The target is a bacterial (2Fe-2S) ferredoxin domain-containing protein, possibly a single domain of it: MGLGQARRHVLLCTHGDCAPREDAEAAWKQLKRRLRELGLAESGGVLRTRVDCLRICREGPVMVVYPDGVWYRNASGDNLERIIQEHLIGGRAVDELRFAEHPLPPGDG

The starting binder is an antibody Fv: VH: EVQLQQSGAELVKPGASVKLSCTASGFTFTRYYMHWVKQRPEQGLEWIGRIYPRRGTTRYDPKFQGKATITADTSSNSAYLQVSSLTSEDTAVYYCARGHRSNNRLDYWGQGTSVTVSS VL: DIQMTQTTSSLSASLGDRVTISCRASQDVVDYLNWYQQKPDGTVKLLIYYAKRLASGVPSRFSGSGSGTDYSLTISNLEQEDVATYFCQQSLITPATFGGGTKLEIK

Binder residues carry H: for the heavy chain or L: for the light chain, and target residues have no prefix. Numbering is sequential along each chain.

The site is largely acidic. One helix presents E22 and D23, followed by A26, Q30 and the basic K29 and R33, mostly to the light chain. The heavy chain reaches E59, E96 and the stretch from R73 to N79, and its CDR-H3 also meets P20, E22 and D23. All structures and binding changes here are computed predictions, unconfirmed by measurement.

## Variant 1: H:52, H:102, L:92

The edits are Y to H at position H:52, S to A at H:102 and L to E at L:92. Under this variant, interaction with the target is predicted to be strongly disfavoured relative to the start.

Originally, H:Y52 hydrogen-bonds to E59, H:S102 bonds to D23 and S76, and L:L92 rests against Q30. The variant cannot be placed reliably, so its contacts are unknown. Losing the serine hydroxyl and adding an acid near D78 are both plausible costs.

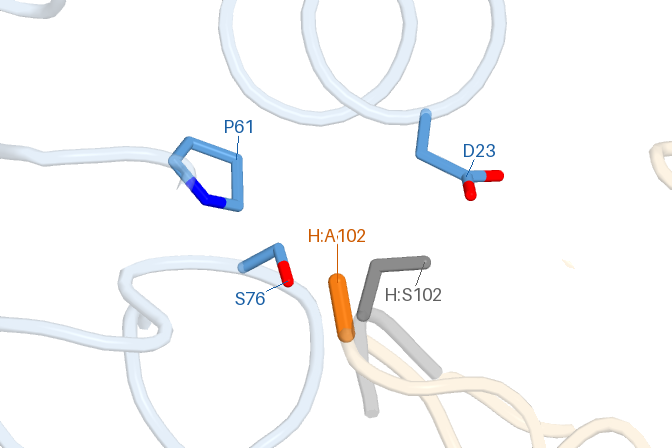
S to A at H:102, overlaid on the earlier pose near D23, P61 and S76, with the old side chain gray, the new orange and target residues blue. Each close-up shows one of several predicted models, with close polar atoms joined by dashes; a bond that most other predictions lack is treated as absent in the text.

## Variant 2: H:102, L:49, L:92

With S to N at position H:102, Y to F at L:49 and L to I at L:92, the binder is predicted to grip the target far worse.

H:N102 loses the serine's bonds to D23 and S76, and L:F49 stays against E22 without a hydrogen bond. L:I92 keeps the leucine's contacts, so suspicion falls on the other edits, though neither is isolated.

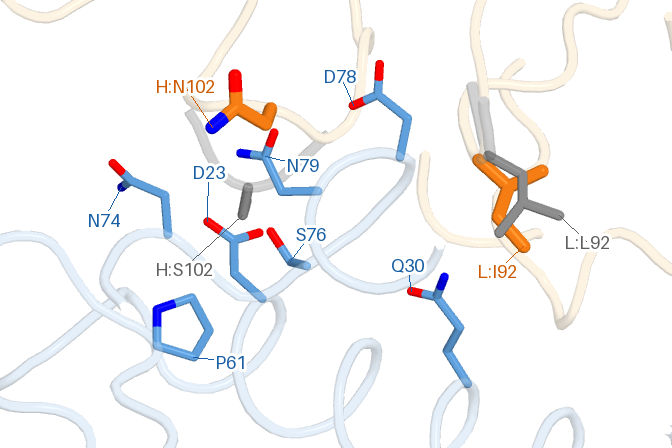
S to N at H:102 and L to I at L:92, near D23, Q30, S76 and D78.

## Variant 3: L:32

Y to F at position L:32 appears, in the model, to improve binding.

The ring still lies against A26, Q30 and G77, while the hydrogen bonds to Q30 and the A26 backbone disappear. A buried hydroxyl must repay the cost of leaving water, and this one may not. This variant becomes the best design so far.

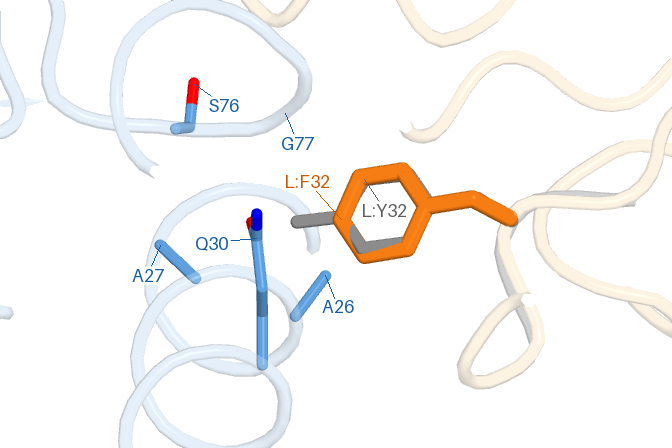
Y to F at L:32, beside A26, Q30 and G77.

## Variant 4: H:101

Under R to K at position H:101, interaction is expected to be strongly disfavoured.

Arginine lies against E59 and hydrogen-bonds to N74, whereas lysine only grazes N74 and N79. H:R55 also loses its hold on E59 and R73. In these surroundings, the broad guanidinium group may help organise neighbouring contacts.

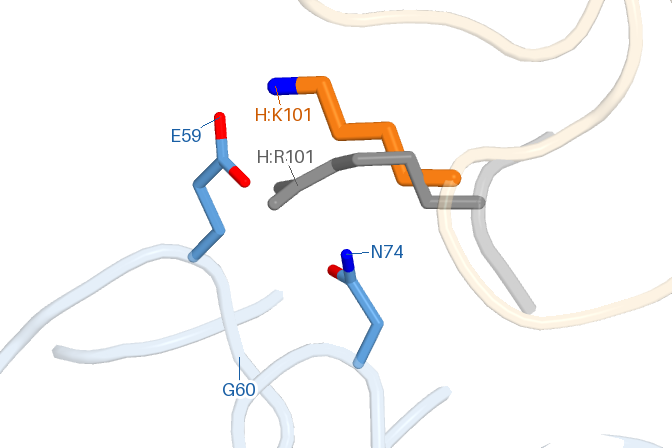
R to K at H:101, near E59, G60 and N74.

## Variant 5: H:33

With Y to E at position H:33, the modelled grip is about the same.

The hydrogen bond to N79 goes, and glutamate finds no lasting partner. Either that bond matters little or other shifts, including a salt bridge from H:R101 to E59, compensate. The edit is not kept.

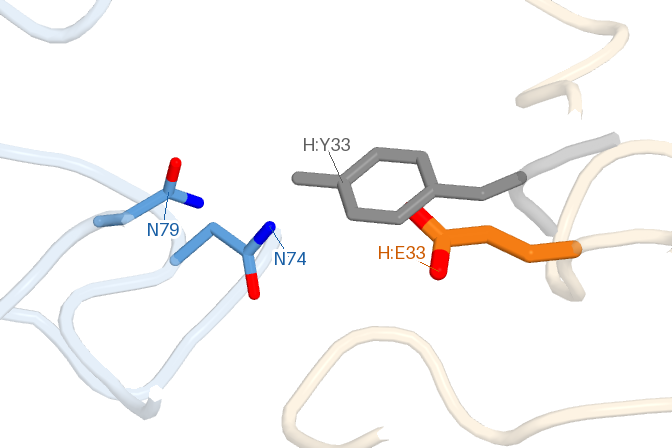
Y to E at H:33, near N74 and N79.

## Variant 6: H:52, H:100, H:101

Together, Y to D at position H:52, H to R at H:100 and R to K at H:101 are predicted to improve binding.

H:D52 gives up the hydrogen bond to E59. H:R100 brushes P20 and D23, much as histidine brushes D23 beforehand, and H:K101 settles against N74. These contacts do not explain the gain. Note that the lysine edit is harmful alone, so its effect seems to depend on context. All three edits are carried forward.

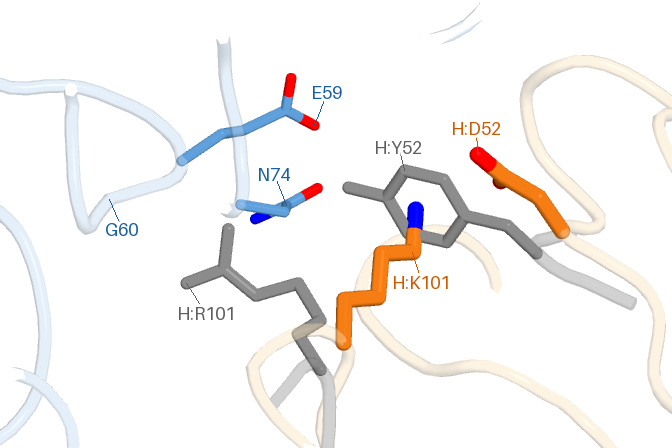
R to K at H:101 and Y to D at H:52, near E59, G60 and N74.

## Variant 7: H:102, L:32, L:92, L:94

This variant combines S to N at position H:102, F to T at L:32, L to N at L:92 and T to Y at L:94. Interaction is computed to be strongly disfavoured.

The replaced residues touch D23, A26, Q30 and the stretch from S76 to D78. No dependable placement emerges, so we can only infer that too much of this central patch is disturbed.

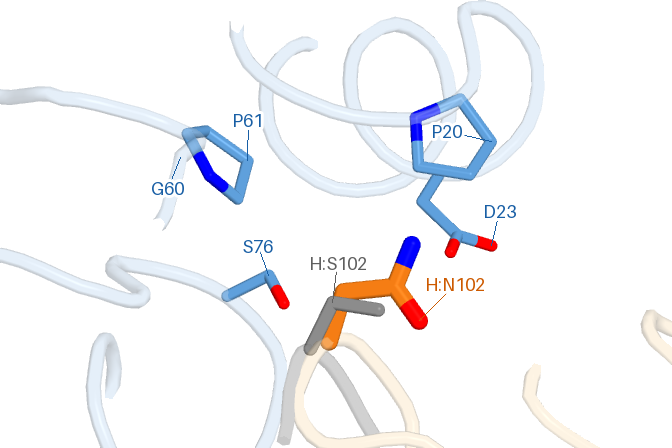
S to N at H:102, overlaid on the earlier pose near D23, P61 and S76.

## Variant 8: H:101, H:105, L:32

With K to Q at position H:101, R to H at H:105 and F to H at L:32, the binder should grip about the same, by prediction.

H:Q101 only skims N74 and its surroundings, H:H105 loses the salt bridges to E22 and D23, and L:H32 retains only A26. However, H:R100 now pairs with those acids, which may offset the losses. None of the edits is kept.

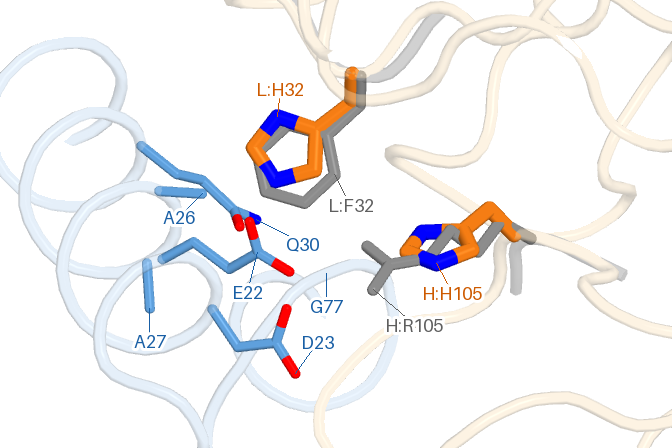
F to H at L:32 and R to H at H:105, near E22, D23, A26 and Q30.

## Variant 9: H:50, H:54, H:99, L:93

The edits are R to K at positions H:50 and H:54, G to A at H:99 and I to L at L:93. They appear to improve computed binding.

The lysines preserve the salt bridges to D78 and E59 respectively, though H:50 loses its bond to N79. L:L93 still meets E81. H:A99, like glycine, has no stable target contact, yet H:R100 now presses on P20 and H:N103 on D23. Alanine may stiffen CDR-H3, but no single edit can be credited. This becomes the best design so far.

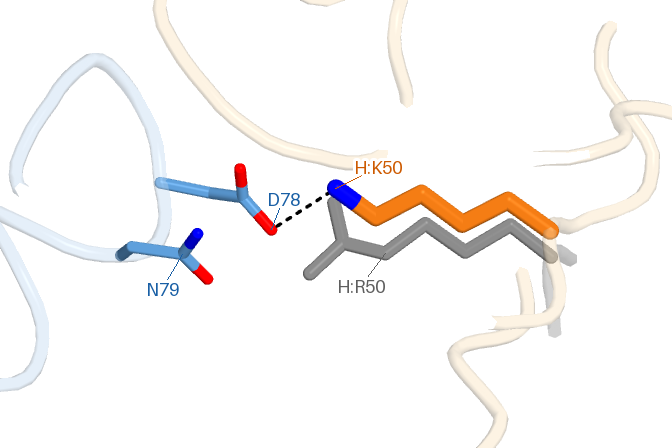
R to K at H:50, near D78 and N79.

## Variant 10: H:100, H:102, L:32

Under R to Y at position H:100, S to A at H:102 and F to L at L:32, interaction is predicted to be heavily disfavoured.

H:Y100 keeps the contact with P20, but H:A102 abandons D23 and S76 for N74, and L:L32 no longer reaches Q30. H:K50 and H:N104 also release D78. The missing serine hydroxyl is again a plausible contributor.

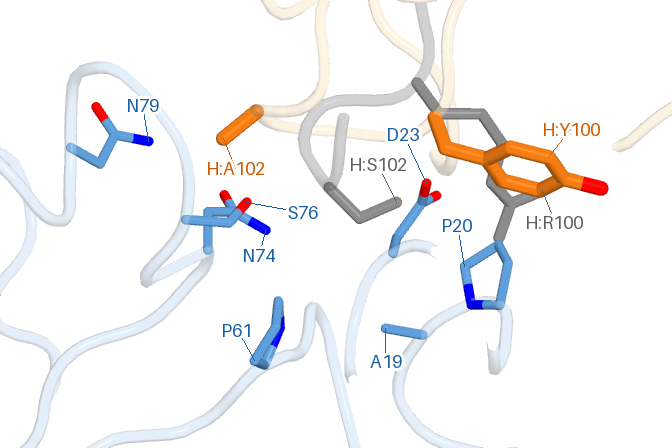
S to A at H:102 and R to Y at H:100, near P20, D23, N74 and S76.

## Variant 11: H:55, L:31, L:50, L:92

With R to Y at position H:55, D to N at L:31, Y to F at L:50 and L to G at L:92, the expected grip is worse.

H:Y55 trades a salt bridge to E59 for a hydrogen bond and packing. L:N31 loses the pairing with K29, and L:F50 cannot hydrogen-bond to D23. L:G92 keeps the backbone bond to D78 but has no side chain to cover Q30. These losses probably add up.

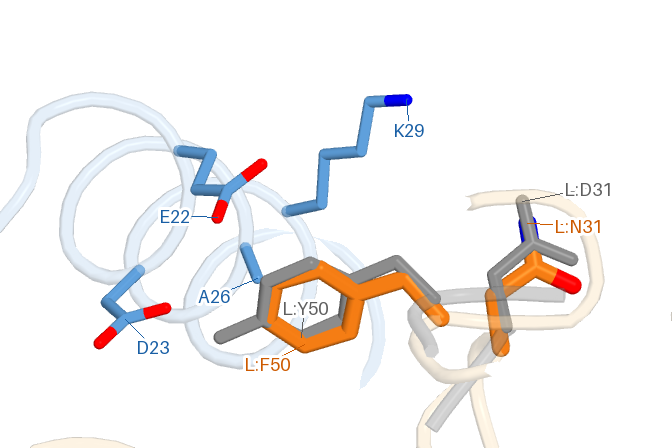
Y to F at L:50 and D to N at L:31, near E22, D23, A26 and K29.

## Variant 12: L:31

D to E at position L:31 appears to have little effect on predicted binding.

Either acid forms a salt bridge with K29, suggesting that the flexible lysine accommodates the extra length. The best design so far keeps aspartate.

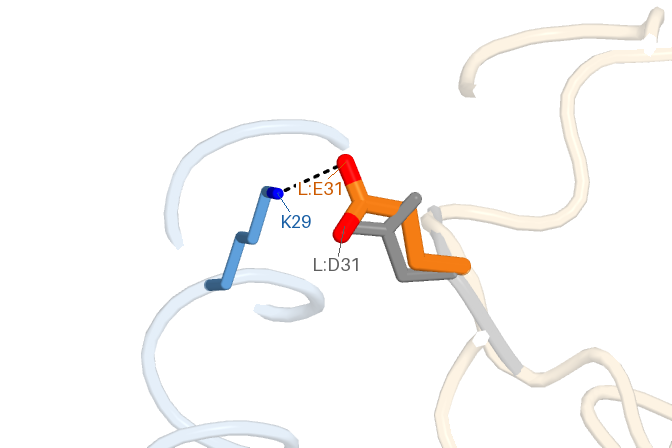
D to E at L:31, beside K29.

## Variant 13: H:101

Under K to H at position H:101, the modelled interaction is disfavoured.

Histidine still touches N74 and adds a backbone hydrogen bond to N79. However, H:S102 lets go of D23, and H:Y33 of N79. The rigid ring may shift the loop at its neighbour's expense.

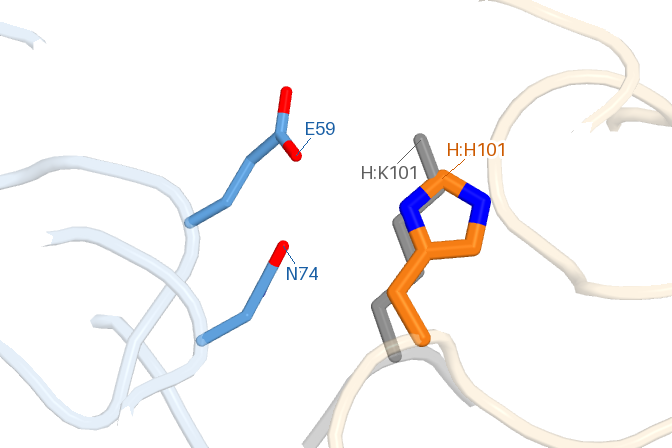
K to H at H:101, near E59 and N74.

## Variant 14: H:54, H:55, H:105, L:31

With K to L at position H:54, R to L at H:55, R to Y at H:105 and D to M at L:31, the binder is predicted to grip worse.

Every edit removes a charge. The leucines forfeit salt bridges to E59, the tyrosine those to E22 and D23, and the methionine that to K29. No firm packing replaces them, so these charged patches seem to offer hydrophobic groups little.

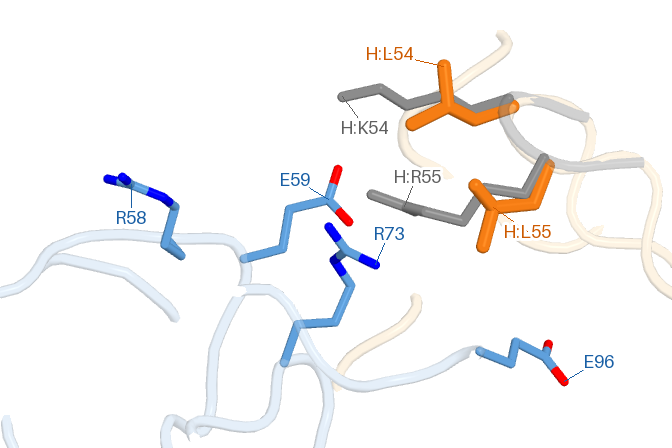
R to L at H:55 and K to L at H:54, near R58, E59, R73 and E96.

## Variant 15: H:33, H:105, L:50

Y to R at position H:33, R to H at H:105 and Y to N at L:50 together appear to impair computed binding.

H:R33 loses the bond to N79, and H:H105 the salt bridges to E22 and D23. L:N50 scarcely reaches the surface of E22, D23 and A26 that tyrosine covers. Since H:33 and H:105 tolerate edits in variants 5 and 8, the lost L:50 ring is the likeliest cause, though unproven.

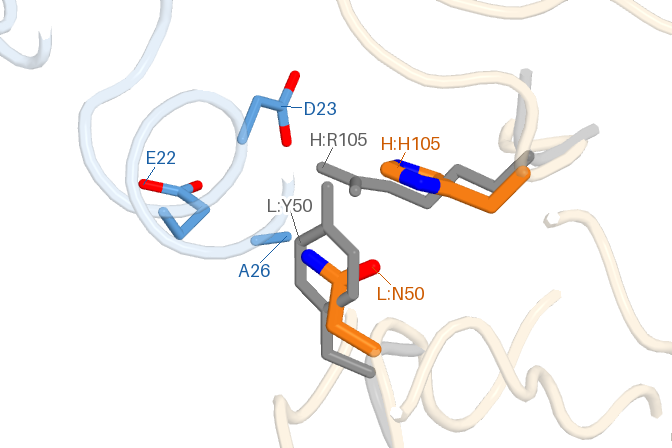
Y to N at L:50 and R to H at H:105, near E22, D23 and A26.

## Variant 16: H:33, L:31, L:49

Under Y to H at position H:33, D to L at L:31 and Y to V at L:49, interaction is expected to be strongly disfavoured.

The edits remove, respectively, the bond to N79, the salt bridge to K29, and both packing and bonding with E22. H:K54 and H:R55 also part from E59, which suggests a wider shift across the interface.

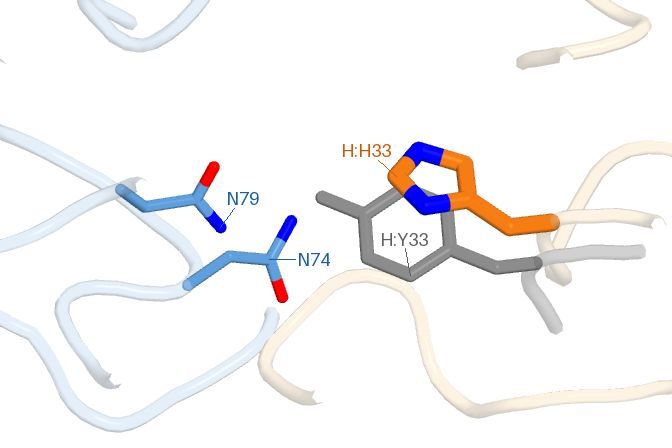
Y to H at H:33, near N74 and N79.

## Variant 17: H:105

With R to S at position H:105, the predicted grip is about the same.

Serine makes no lasting contact, but H:R100 takes over the salt bridges to E22 and D23, as in variant 8. Either arginine seems able to serve these acids. The edit is not kept.

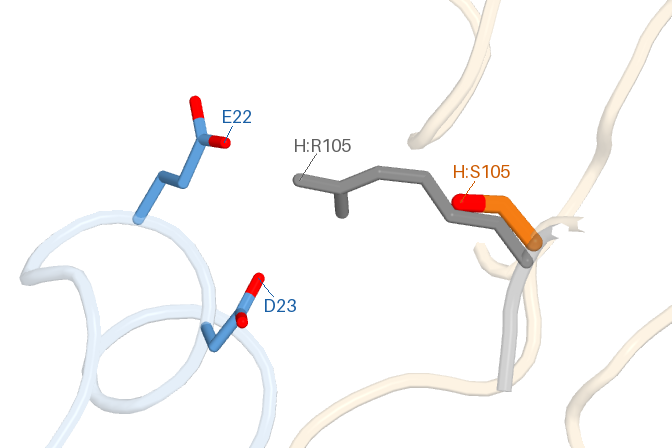
R to S at H:105, near E22 and D23.

## The resulting design

Variant 9 is the best overall and is predicted to bind far better than the start. It carries H:K50, H:D52, H:K54, H:A99, H:R100, H:K101, L:F32 and L:L93.

Its sequence is: VH: EVQLQQSGAELVKPGASVKLSCTASGFTFTRYYMHWVKQRPEQGLEWIGKIDPKRGTTRYDPKFQGKATITADTSSNSAYLQVSSLTSEDTAVYYCARARKSNNRLDYWGQGTSVTVSS VL: DIQMTQTTSSLSASLGDRVTISCRASQDVVDFLNWYQQKPDGTVKLLIYYAKRLASGVPSRFSGSGSGTDYSLTISNLEQEDVATYFCQQSLLTPATFGGGTKLEIK

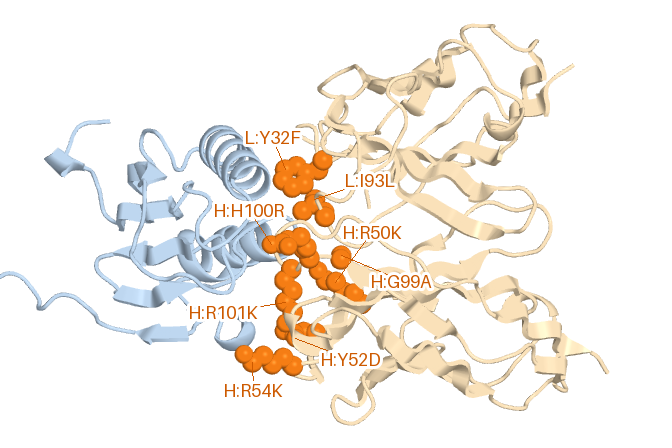
The final complex, with the target pale blue, the binder pale orange and side chains that differ from the start as orange spheres.

## What this target wants

The predictions favour complementary charges: H:K50 and H:R59 at D78, H:K54 and H:R55 at E59, and an arginine from H:105 or H:100 at E22 and D23. Opposite K29, either acid serves at L:31.

At the centre, they favour a small hydrogen-bonding serine at H:102. Every variant replacing it fares far worse, although each carries other edits too. Along the helix they favour aromatic rings, with phenylalanine at L:32 and, on evidence from combined edits, tyrosines at L:49 and L:50. An aliphatic side chain at L:92 covers Q30 while its backbone bonds to D78.

The predictions argue against stripping several salt bridges at once or shrinking the rings along the helix. H:101 also calls for care: lysine beats histidine there, yet replaces arginine successfully only alongside the edits at H:52 and H:100.